# Mutating a minibinder against a PINc nucleotide binding protein

The target is the nucleotide binding protein PINc from Thermogladius calderae.

Target sequence: MLPSYRFDFYTTSICVGEVKDQENREALLKAVDLGLVKVVEPGSEYLRKATDAARIVGELSKVSEADLSVIALALKLSQETRVVVLTDDYSVQNVLYQLGIGFKPVRTSGIKSAFKYREYCPTCGYVPGRPGEKVCPVCGSPIVRVRVS

Starting binder: DEELLEELFEFLLEEIEEDPDNPVEIPIIFASKSFLRAFVRRLTGSGKPKTFNEMFEDYKKRKKQ

Here is the predicted structure of the unmutated complex.
């Protein structure tokens, strides 16, 4: 019987690396070897685009390098077809929403509204340039996020 | 675990009911290590692992009962 659909599963090397538990890591590597999960690198072009998107919406301090790799892969694959990102992270969801990329929260209800923020150091005005940057490298003050939309 | 897969199956049922002569291809990207772990355990946890599409077909049959 031919199904009217085909679902292919993807992840990135960084996400694979975050699975450190021996039993689950062995299962993951076996699934990759069997072709059940595909590991694809987004490349520097799409990583830059994902970083820019996260910065523009004010989520760069909230996302990890792994999160950016997923957003970047979603941007890359969305050039050819509709994609769905499975994530419970609200900041990742917000970035994907602003990019028009589909996502599905699994263990949470997900975001109800998408907002834009401005991230900066209130002491010196520094704006985050790297994922996960929560503390100003110039003066040591916390980076703040202020809703602007 | 099994709840995670069933939530995904329900989502896909709502998104996908297309013409059998024009199959829909949907890349799905894992962004969570916990969901990735649960998913791969389900796929490889038995002697002969089922593909995701085979598991989804089984789910559809159960829902029709």
């Amino acid at each position: 019987m031919l199904p009217s659909y085909r679902f292919d599963f993807y992840t990135t090397s960084i996400c694979v690396g975050e699975v450190k538990d021996q039993e689950n890591r062995e299962a993951l590597l076996k699934a990759v070897d069997l072709g059940l999960v595909k590991v694809v690198e987004p490349g520097s072009e799409y990583l830059r685009k994902a970083t820019d998107a996260a910065r523009i919406v004010g989520e760069l301090s909230k996302v990890s390098e792994a999160d950016l790799s997923v957003i970047a892969l979603a941007l890359k694959l969305s050039q050819e077809t509709r994609v769905v990102v499975l994530t419970d992270d609200y900041s990742v969801q917000n970035v994907l929403y602003q990019l028009g990329i589909g996502f599905k929260p699994v263990r949470t209800s997900g975001i109800k509204s998408a907002f834009k923020y401005r991230e900066y150091c209130p002491t010196c005005g520094y704006v985050p340039g790297r994922p996960g940057e929560k503390v100003c490298p110039v003066c040591g003050s916390p980076i703040v996020r202020v809703r602007v939309s | 675990d099994e709840e995670l897969l069933e939530e995904l199956f329900e989502f896909l049922l709502e998104e996908i009911e297309e013409d059998p002569d024009n199959p829909v291809e949907i890349p799905i990207i894992f962004a969570s290590k916990s969901f990735l772990r649960a998913f791969v355990r389900r796929l490889t946890g038995s002697g002969k692992p089922k593909t995701f599409n085979e598991m989804f077909e089984d789910y559809k049959k159960r829902k029709k009962q």

All structures and binding outcomes here are computational predictions, not experimental measurements.

## The binder's strand and first two helices

Round 1 makes F30L/R37K in the binder. F30, at the end of the strand, packs against target F9 and L86, while R37 in the second helix rests on target V19 and N24. The pair is expected to help and becomes the baseline, the design on which further mutations are made. L30 keeps the old contacts and adds target V37, and K37 gains a salt bridge to target D21. Either change could account for the gain.

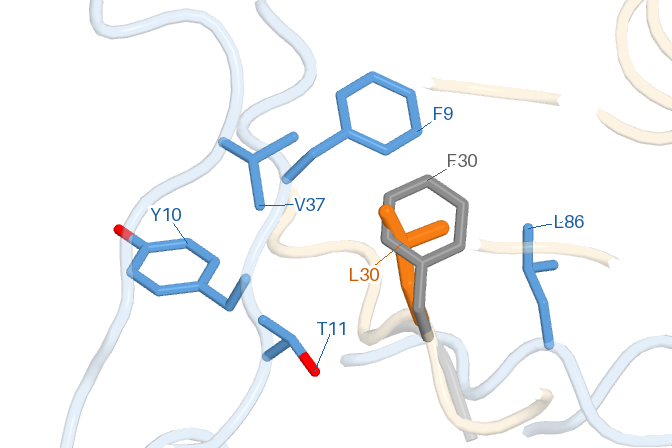
F30L beside target F9, Y10, T11, V37 and L86, with the old side chain gray, the new one orange and target residues blue. The close-ups each come from a single predicted structure, whose polar contacts are dashed; the text goes by what most predictions agree on, which may be fewer bonds.

Round 2 tries E25R at a strand glutamate lying close to the like-charged target D8. The calculation sees little difference, so the baseline stays. R25 does form a salt bridge with D8, but the second helix loses contacts, including binder R41's bridge to target E23, which may cancel the benefit.

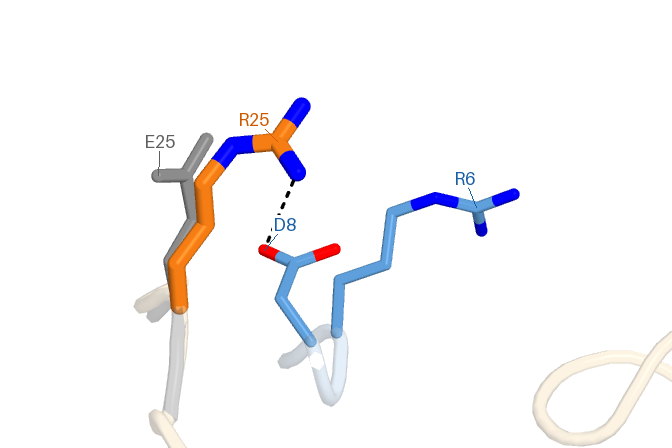
E25R with target R6 and D8.

Round 3 makes E18K in the first helix, where the glutamate leans on target Y5. The design ranks higher and is carried forward. K18 has no lasting contact with the target, but binder V24 now packs on target F7 and binder I26 on target V84. The benefit may be indirect, through how the strand sits.

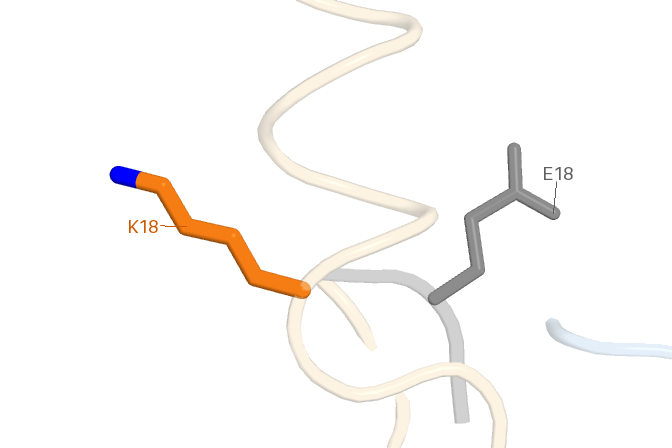
E18K, with the old binder laid onto the new pose and no target residue near enough to draw.

Round 4 combines R41H/T44Y in the second helix. R41 hydrogen-bonds to target N24, and T44 packs against target A31. The combination is predicted to be harmful and is dropped. Both new rings only graze the target, and binder V40 loses target A31. The rings may fit this helical surface poorly, though their effects cannot be separated.

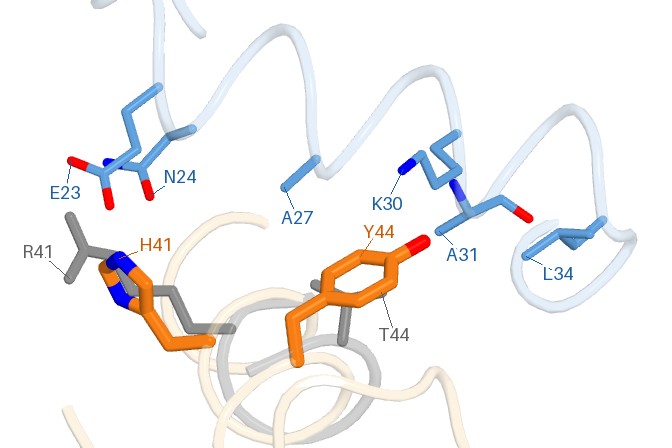
R41H/T44Y with target E23, N24, A27, K30, A31 and L34.

## In and around the strand

Round 5 tests P23E in the loop before the strand, where proline just brushes target S4. The calculation disfavors it, and P23 stays. Glutamate makes the same faint contact, while the strand loses the packing on target F7 and V84 gained in round 3. Proline's rigidity may help position the strand.

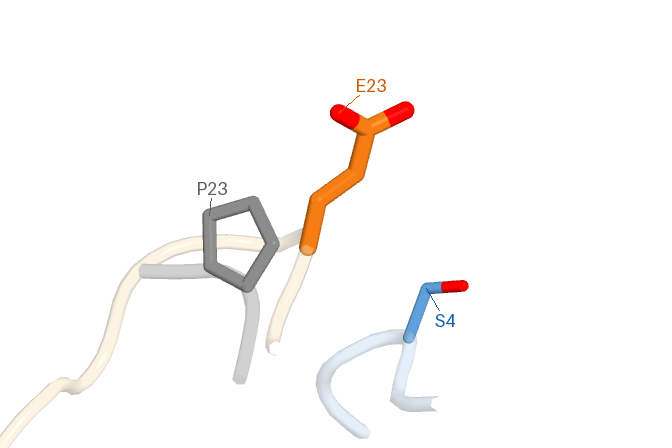
P23E next to target S4.

Round 6 makes P27S in mid-strand. The proline packs on target Y10, T81 and V83, and its backbone bonds to target V84. The mutant is a better predicted binder and becomes the baseline. S27 gives up some packing but adds a backbone hydrogen bond with target R82. Unlike proline, serine has a backbone NH to donate, which probably lets the strands pair more fully.

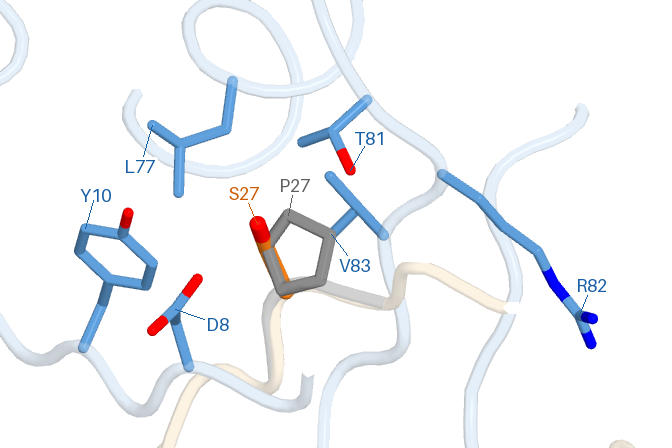
P27S among target D8, Y10, L77, T81, R82 and V83.

Round 7 brings together V24F/R41N/F56L. V24 pairs its backbone with target S4 and R6, R41 bonds to target E23 and N24, and F56 in the third helix packs on target Y5 and F7. This design ranks far lower and is discarded. F24 loses the S4 pairing, N41 keeps the N24 bond but not the E23 salt bridge, and L56 retains its partners. A frayed strand end and the missing bridge are both plausible causes.

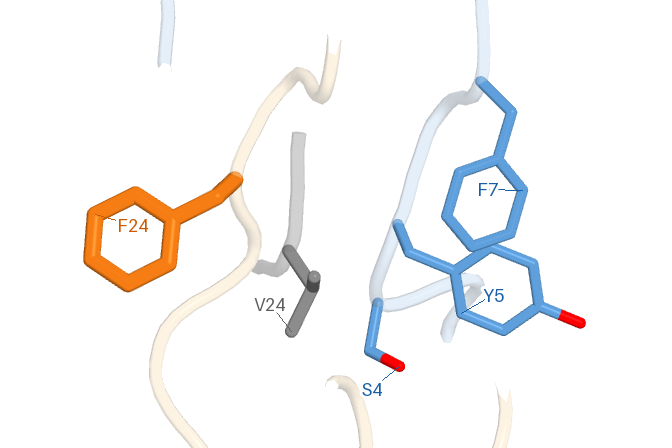
V24F with target S4, Y5 and F7.

Round 8 tries L8R/R41Y. L8 in the first helix sits against target F9 and L86, and R41 again starts out bonded to target E23 and N24. The pair is expected to hurt badly, so the baseline is unchanged. R8 leaves its hydrophobic partners for target V106, bonding to its backbone, and Y41 has no persistent contact. Putting a charge in a nonpolar patch is likely costly, but the loss at 41 may matter too.

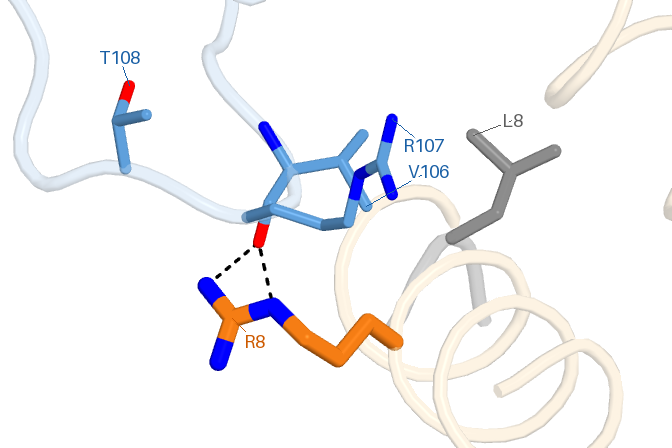
L8R near target V106, R107 and T108, with the old binder laid onto the new pose.

Round 9 makes N22K/V24I. N22 in the loop only skims target S4, and V24 holds target S4 and R6 through its backbone. The calculation favors the pair, and both are kept. K22 remains peripheral, whereas I24 preserves the pairing and adds packing on target Y5 and F7. A slightly longer branched side chain seems to suit this aromatic surface, although V24I is not tested alone.

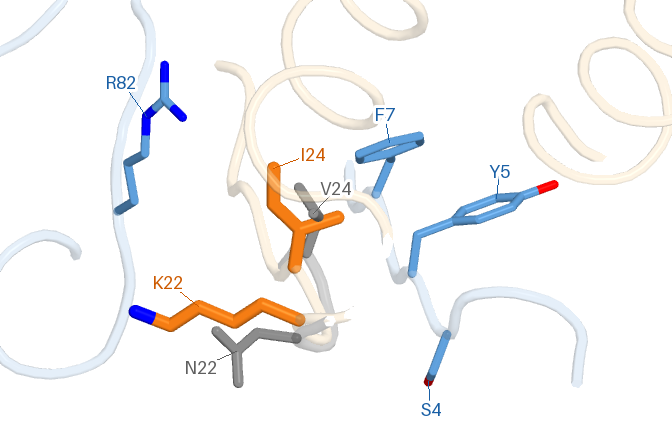
N22K/V24I with target S4, Y5, F7 and R82.

Round 10 changes the strand with I24H/S27D/I28M. I24 packs on target Y5 and F7, S27 touches target Y10 and hydrogen-bonds to T81, and I28 lies against target F7, F9 and L86. The result is a poorer predicted binder and is set aside. Backbone pairing survives, but H24 loses F7, M28 packs only on F9, and D27 puts a negative charge near target D8. Thinner packing and charge repulsion could both contribute.

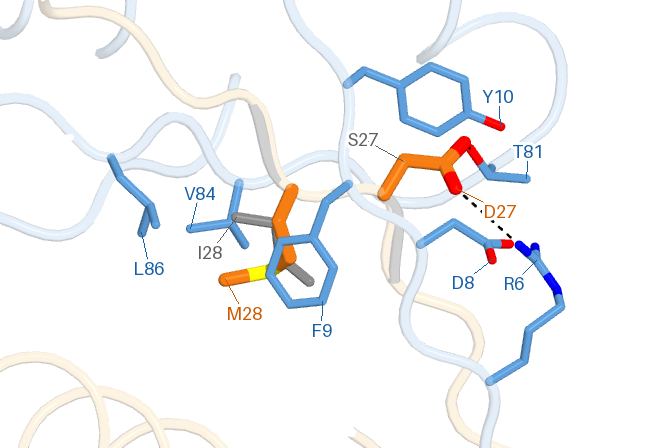
S27D/I28M with target R6, D8, F9, Y10, T81, V84 and L86.

## The helical contacts

Round 11 makes F11W/F35M/K50R. F11 in the first helix packs on target V84 and K104, F35 in the second covers target L86, T87, V106 and R107, and K50 in a loop grazes target L36. The set is predicted to be helpful and becomes the baseline. W11 and R50 keep the same partners, and M35 keeps all but R107. The contacts do not explain the gain or show which mutation supplies it.

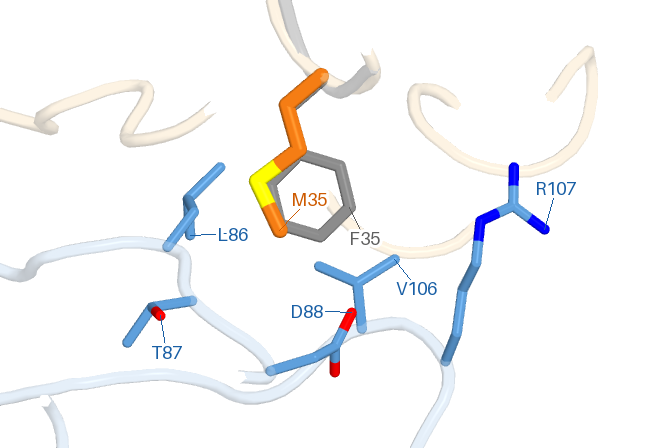
F35M with target L86, T87, D88, V106 and R107.

Round 12 tests K33A in the second helix, where the lysine packs against target E18. It is predicted to be harmless but brings no gain, so K33 stays. Alanine still touches E18, although binder K37 loses its bridge to target D21. Neither the long side chain at 33 nor that bridge appears essential.

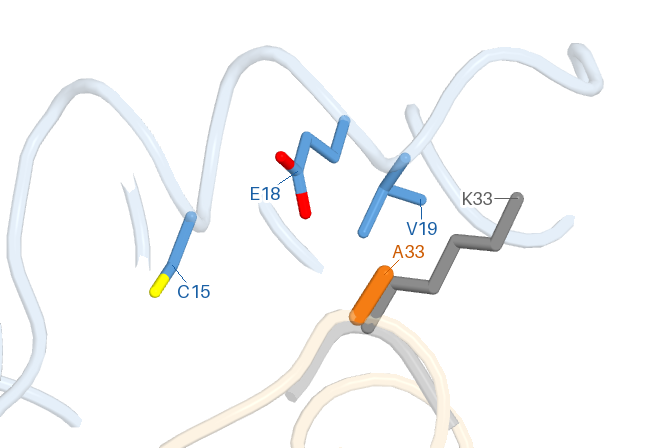
K33A with target C15, E18 and V19.

## The two ends of the strand

Round 13 pairs P23W/I29F. P23 is in slight contact with target S4. I29 packs among target L73, A74, L77, V83 and V85, and pairs its backbone with V84 and L86. The calculation strongly disfavors the design, and it is not kept. W23 makes no stable contact, and F29 loses both the pocket and the backbone bonds. The ring may be too bulky, though round 5 shows that replacing P23 can itself carry a predicted cost.

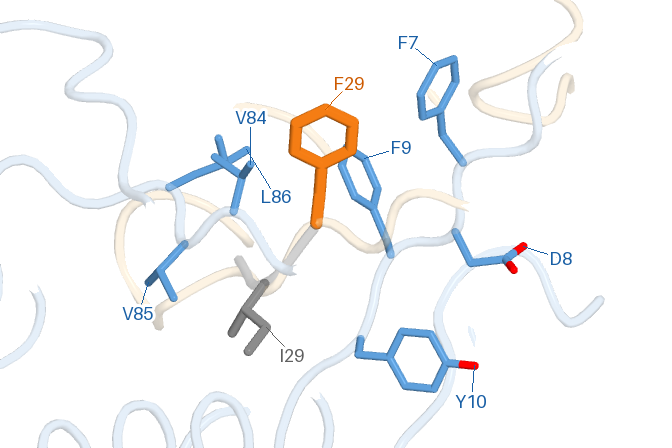
I29F with target F7, D8, F9, Y10, V84, V85 and L86.

Round 14 makes A31S just past the strand, where alanine touches target V70. The ranking hardly moves, and A31 remains. Serine keeps that contact and adds a hydrogen bond to the backbone of target L86. The bond may merely repay the cost of taking a hydroxyl out of water.

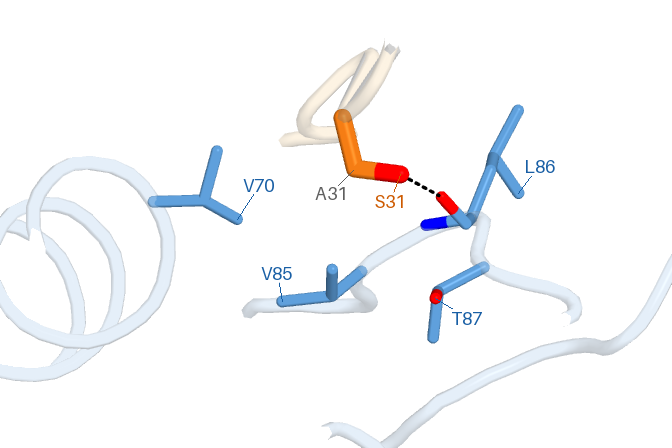
A31S with target V70, V85, L86 and T87.

Round 15 combines E25Q/I29F/A31L. E25 now forms a salt bridge with target R6 while still near D8, I29 fills its hydrophobic pocket, and A31 rests on target V70. The design is a much poorer predicted binder and is dropped. Q25 loses the bridge, and L31 reaches further, to target V85, L86 and T87. F29 occupies the pocket this time but again lacks the backbone bonds to target V84 and L86. That repeated loss suggests the ring disturbs strand pairing, though I29F is never tried alone.

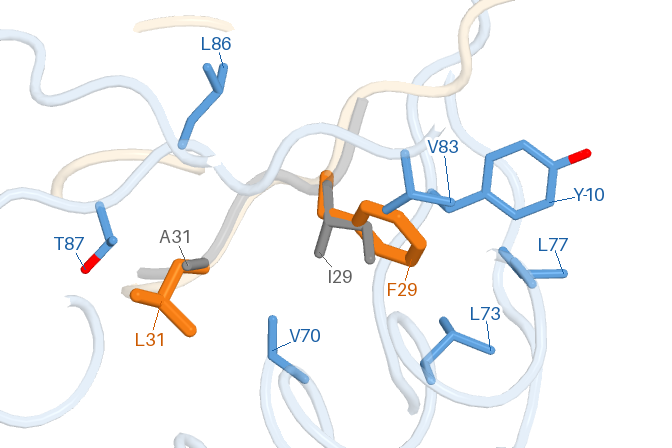
I29F/A31L with target Y10, V70, L73, L77, V83, L86 and T87.

## Mid-strand and the binder's periphery

Round 16 tries I28Y. This isoleucine pairs its backbone with target D8 and Y10 and packs on F9 and L86. The mutation is expected to hurt substantially, so I28 stays. Tyrosine keeps those contacts and adds target F7 and V84, but binder I16 loses F7 and binder W11 loses V84. The ring seems to gain its contacts by crowding out the first helix.

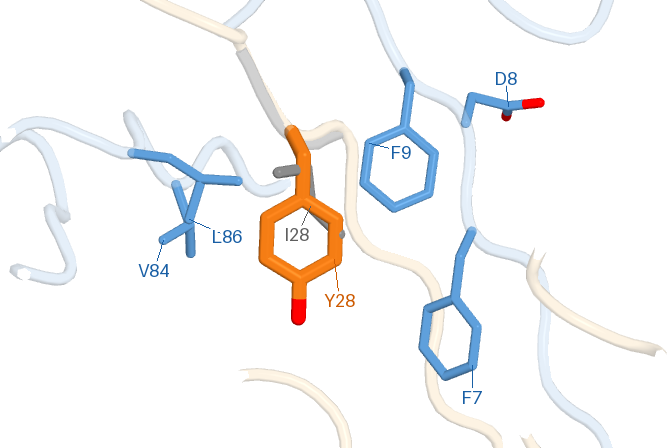
I28Y with target F7, D8, F9, V84 and L86.

Round 17 makes D1F at the binder's N-terminus, where aspartate has only a glancing contact with target R107. The mutant ranks much lower and is discarded. F1 finds no steady partner, and binder I24 and N53 both lose their contacts with target F7. Losing a negative charge near R107 may play a part, but the contacts do not readily explain so large a drop.

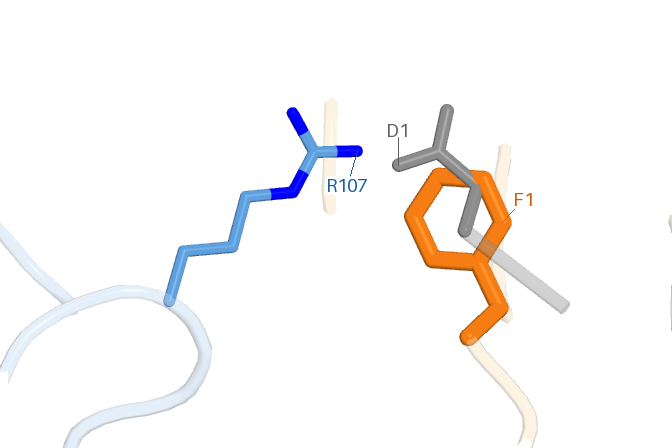
D1F near target R107.

Round 18 tests D19N at a loop position with no regular target contact. The calculation is indifferent, and the baseline stands. Asparagine also stays clear of the target, so the charge here probably matters little.

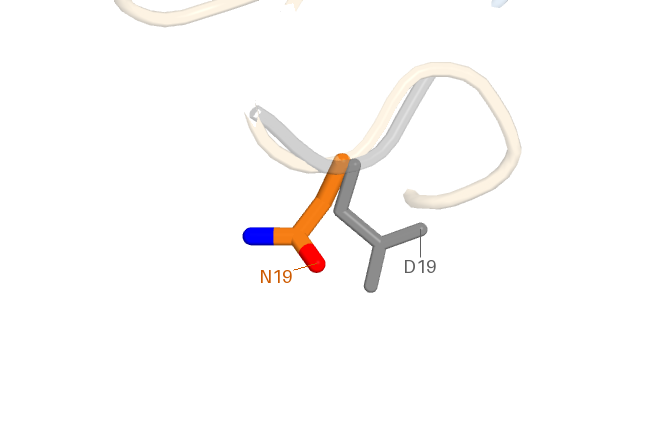
D19N, with no target residue close enough to draw.

Round 19 makes I26M in the strand, where isoleucine pairs with target R6 and D8 and packs on F7, R82 and V84. The design ranks about level with the baseline and is not adopted. Methionine reproduces these contacts, although binder I24 loses its packing on target Y5 and F7. The site appears to accept either hydrophobic side chain.

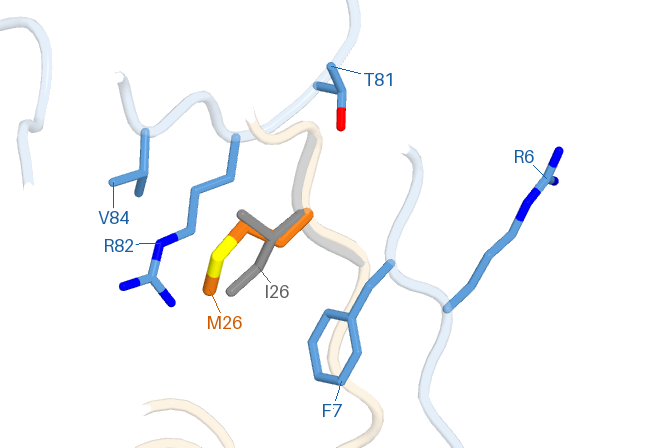
I26M with target R6, F7, T81, R82 and V84.

## The whole interface

The best design is the one from round 11, carrying F11W/E18K/N22K/V24I/P27S/F30L/F35M/R37K/K50R. It ranks far higher than the starting binder, and its interface is predicted with confidence.

Final binder: DEELLEELFEWLLEEIEKDPDKPIEISIILASKSMLKAFVRRLTGSGKPRTFNEMFEDYKKRKKQ

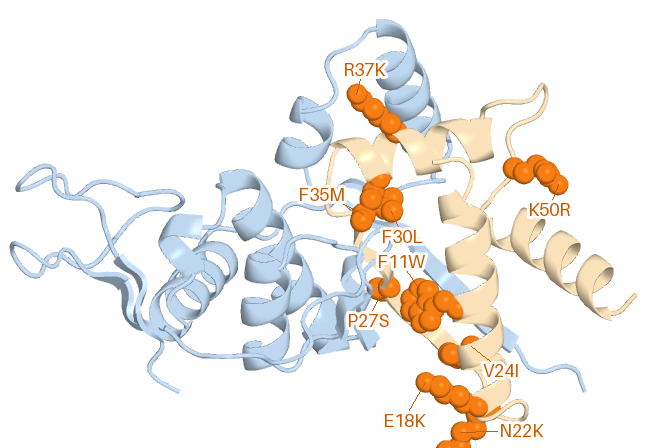
The final complex, with the target pale blue, the binder pale orange and side chains that differ from the start as orange spheres.

The predictions favor a binder whose strand, residues 24 to 30, pairs with target S4 to Y10 on one side and target R82 to L86 on the other. They favor aliphatic side chains along it: isoleucine at 24, 28 and 29, isoleucine or methionine at 26, and leucine at 30. Serine is preferred to proline at 27, while proline is preferred just before the strand at 23, and a small residue suffices at 31.

Around the strand, the favored design covers target Y5, F7, F9, V84 and L86 with hydrophobic binder residues, including L8, W11, L12, I16, M35, F39, F52 and F56. At the edges, binder E15 meets target R82, and binder K37 and R41 meet target D21 and N24. Lysine is preferred to glutamate at binder position 18.

The clearest predicted liabilities, each tested alone, are tyrosine at 28, phenylalanine at 1 and glutamate at 23. Rings at 24 or 29, a charge at 8, aspartate at 27 and any replacement tried for R41 appear only in disfavored combinations, so the case against them is less certain. An added salt bridge or hydrogen bond does not reliably raise the ranking, and the calculation tends to disfavor extra contacts that come at the expense of strand pairing or neighboring packing.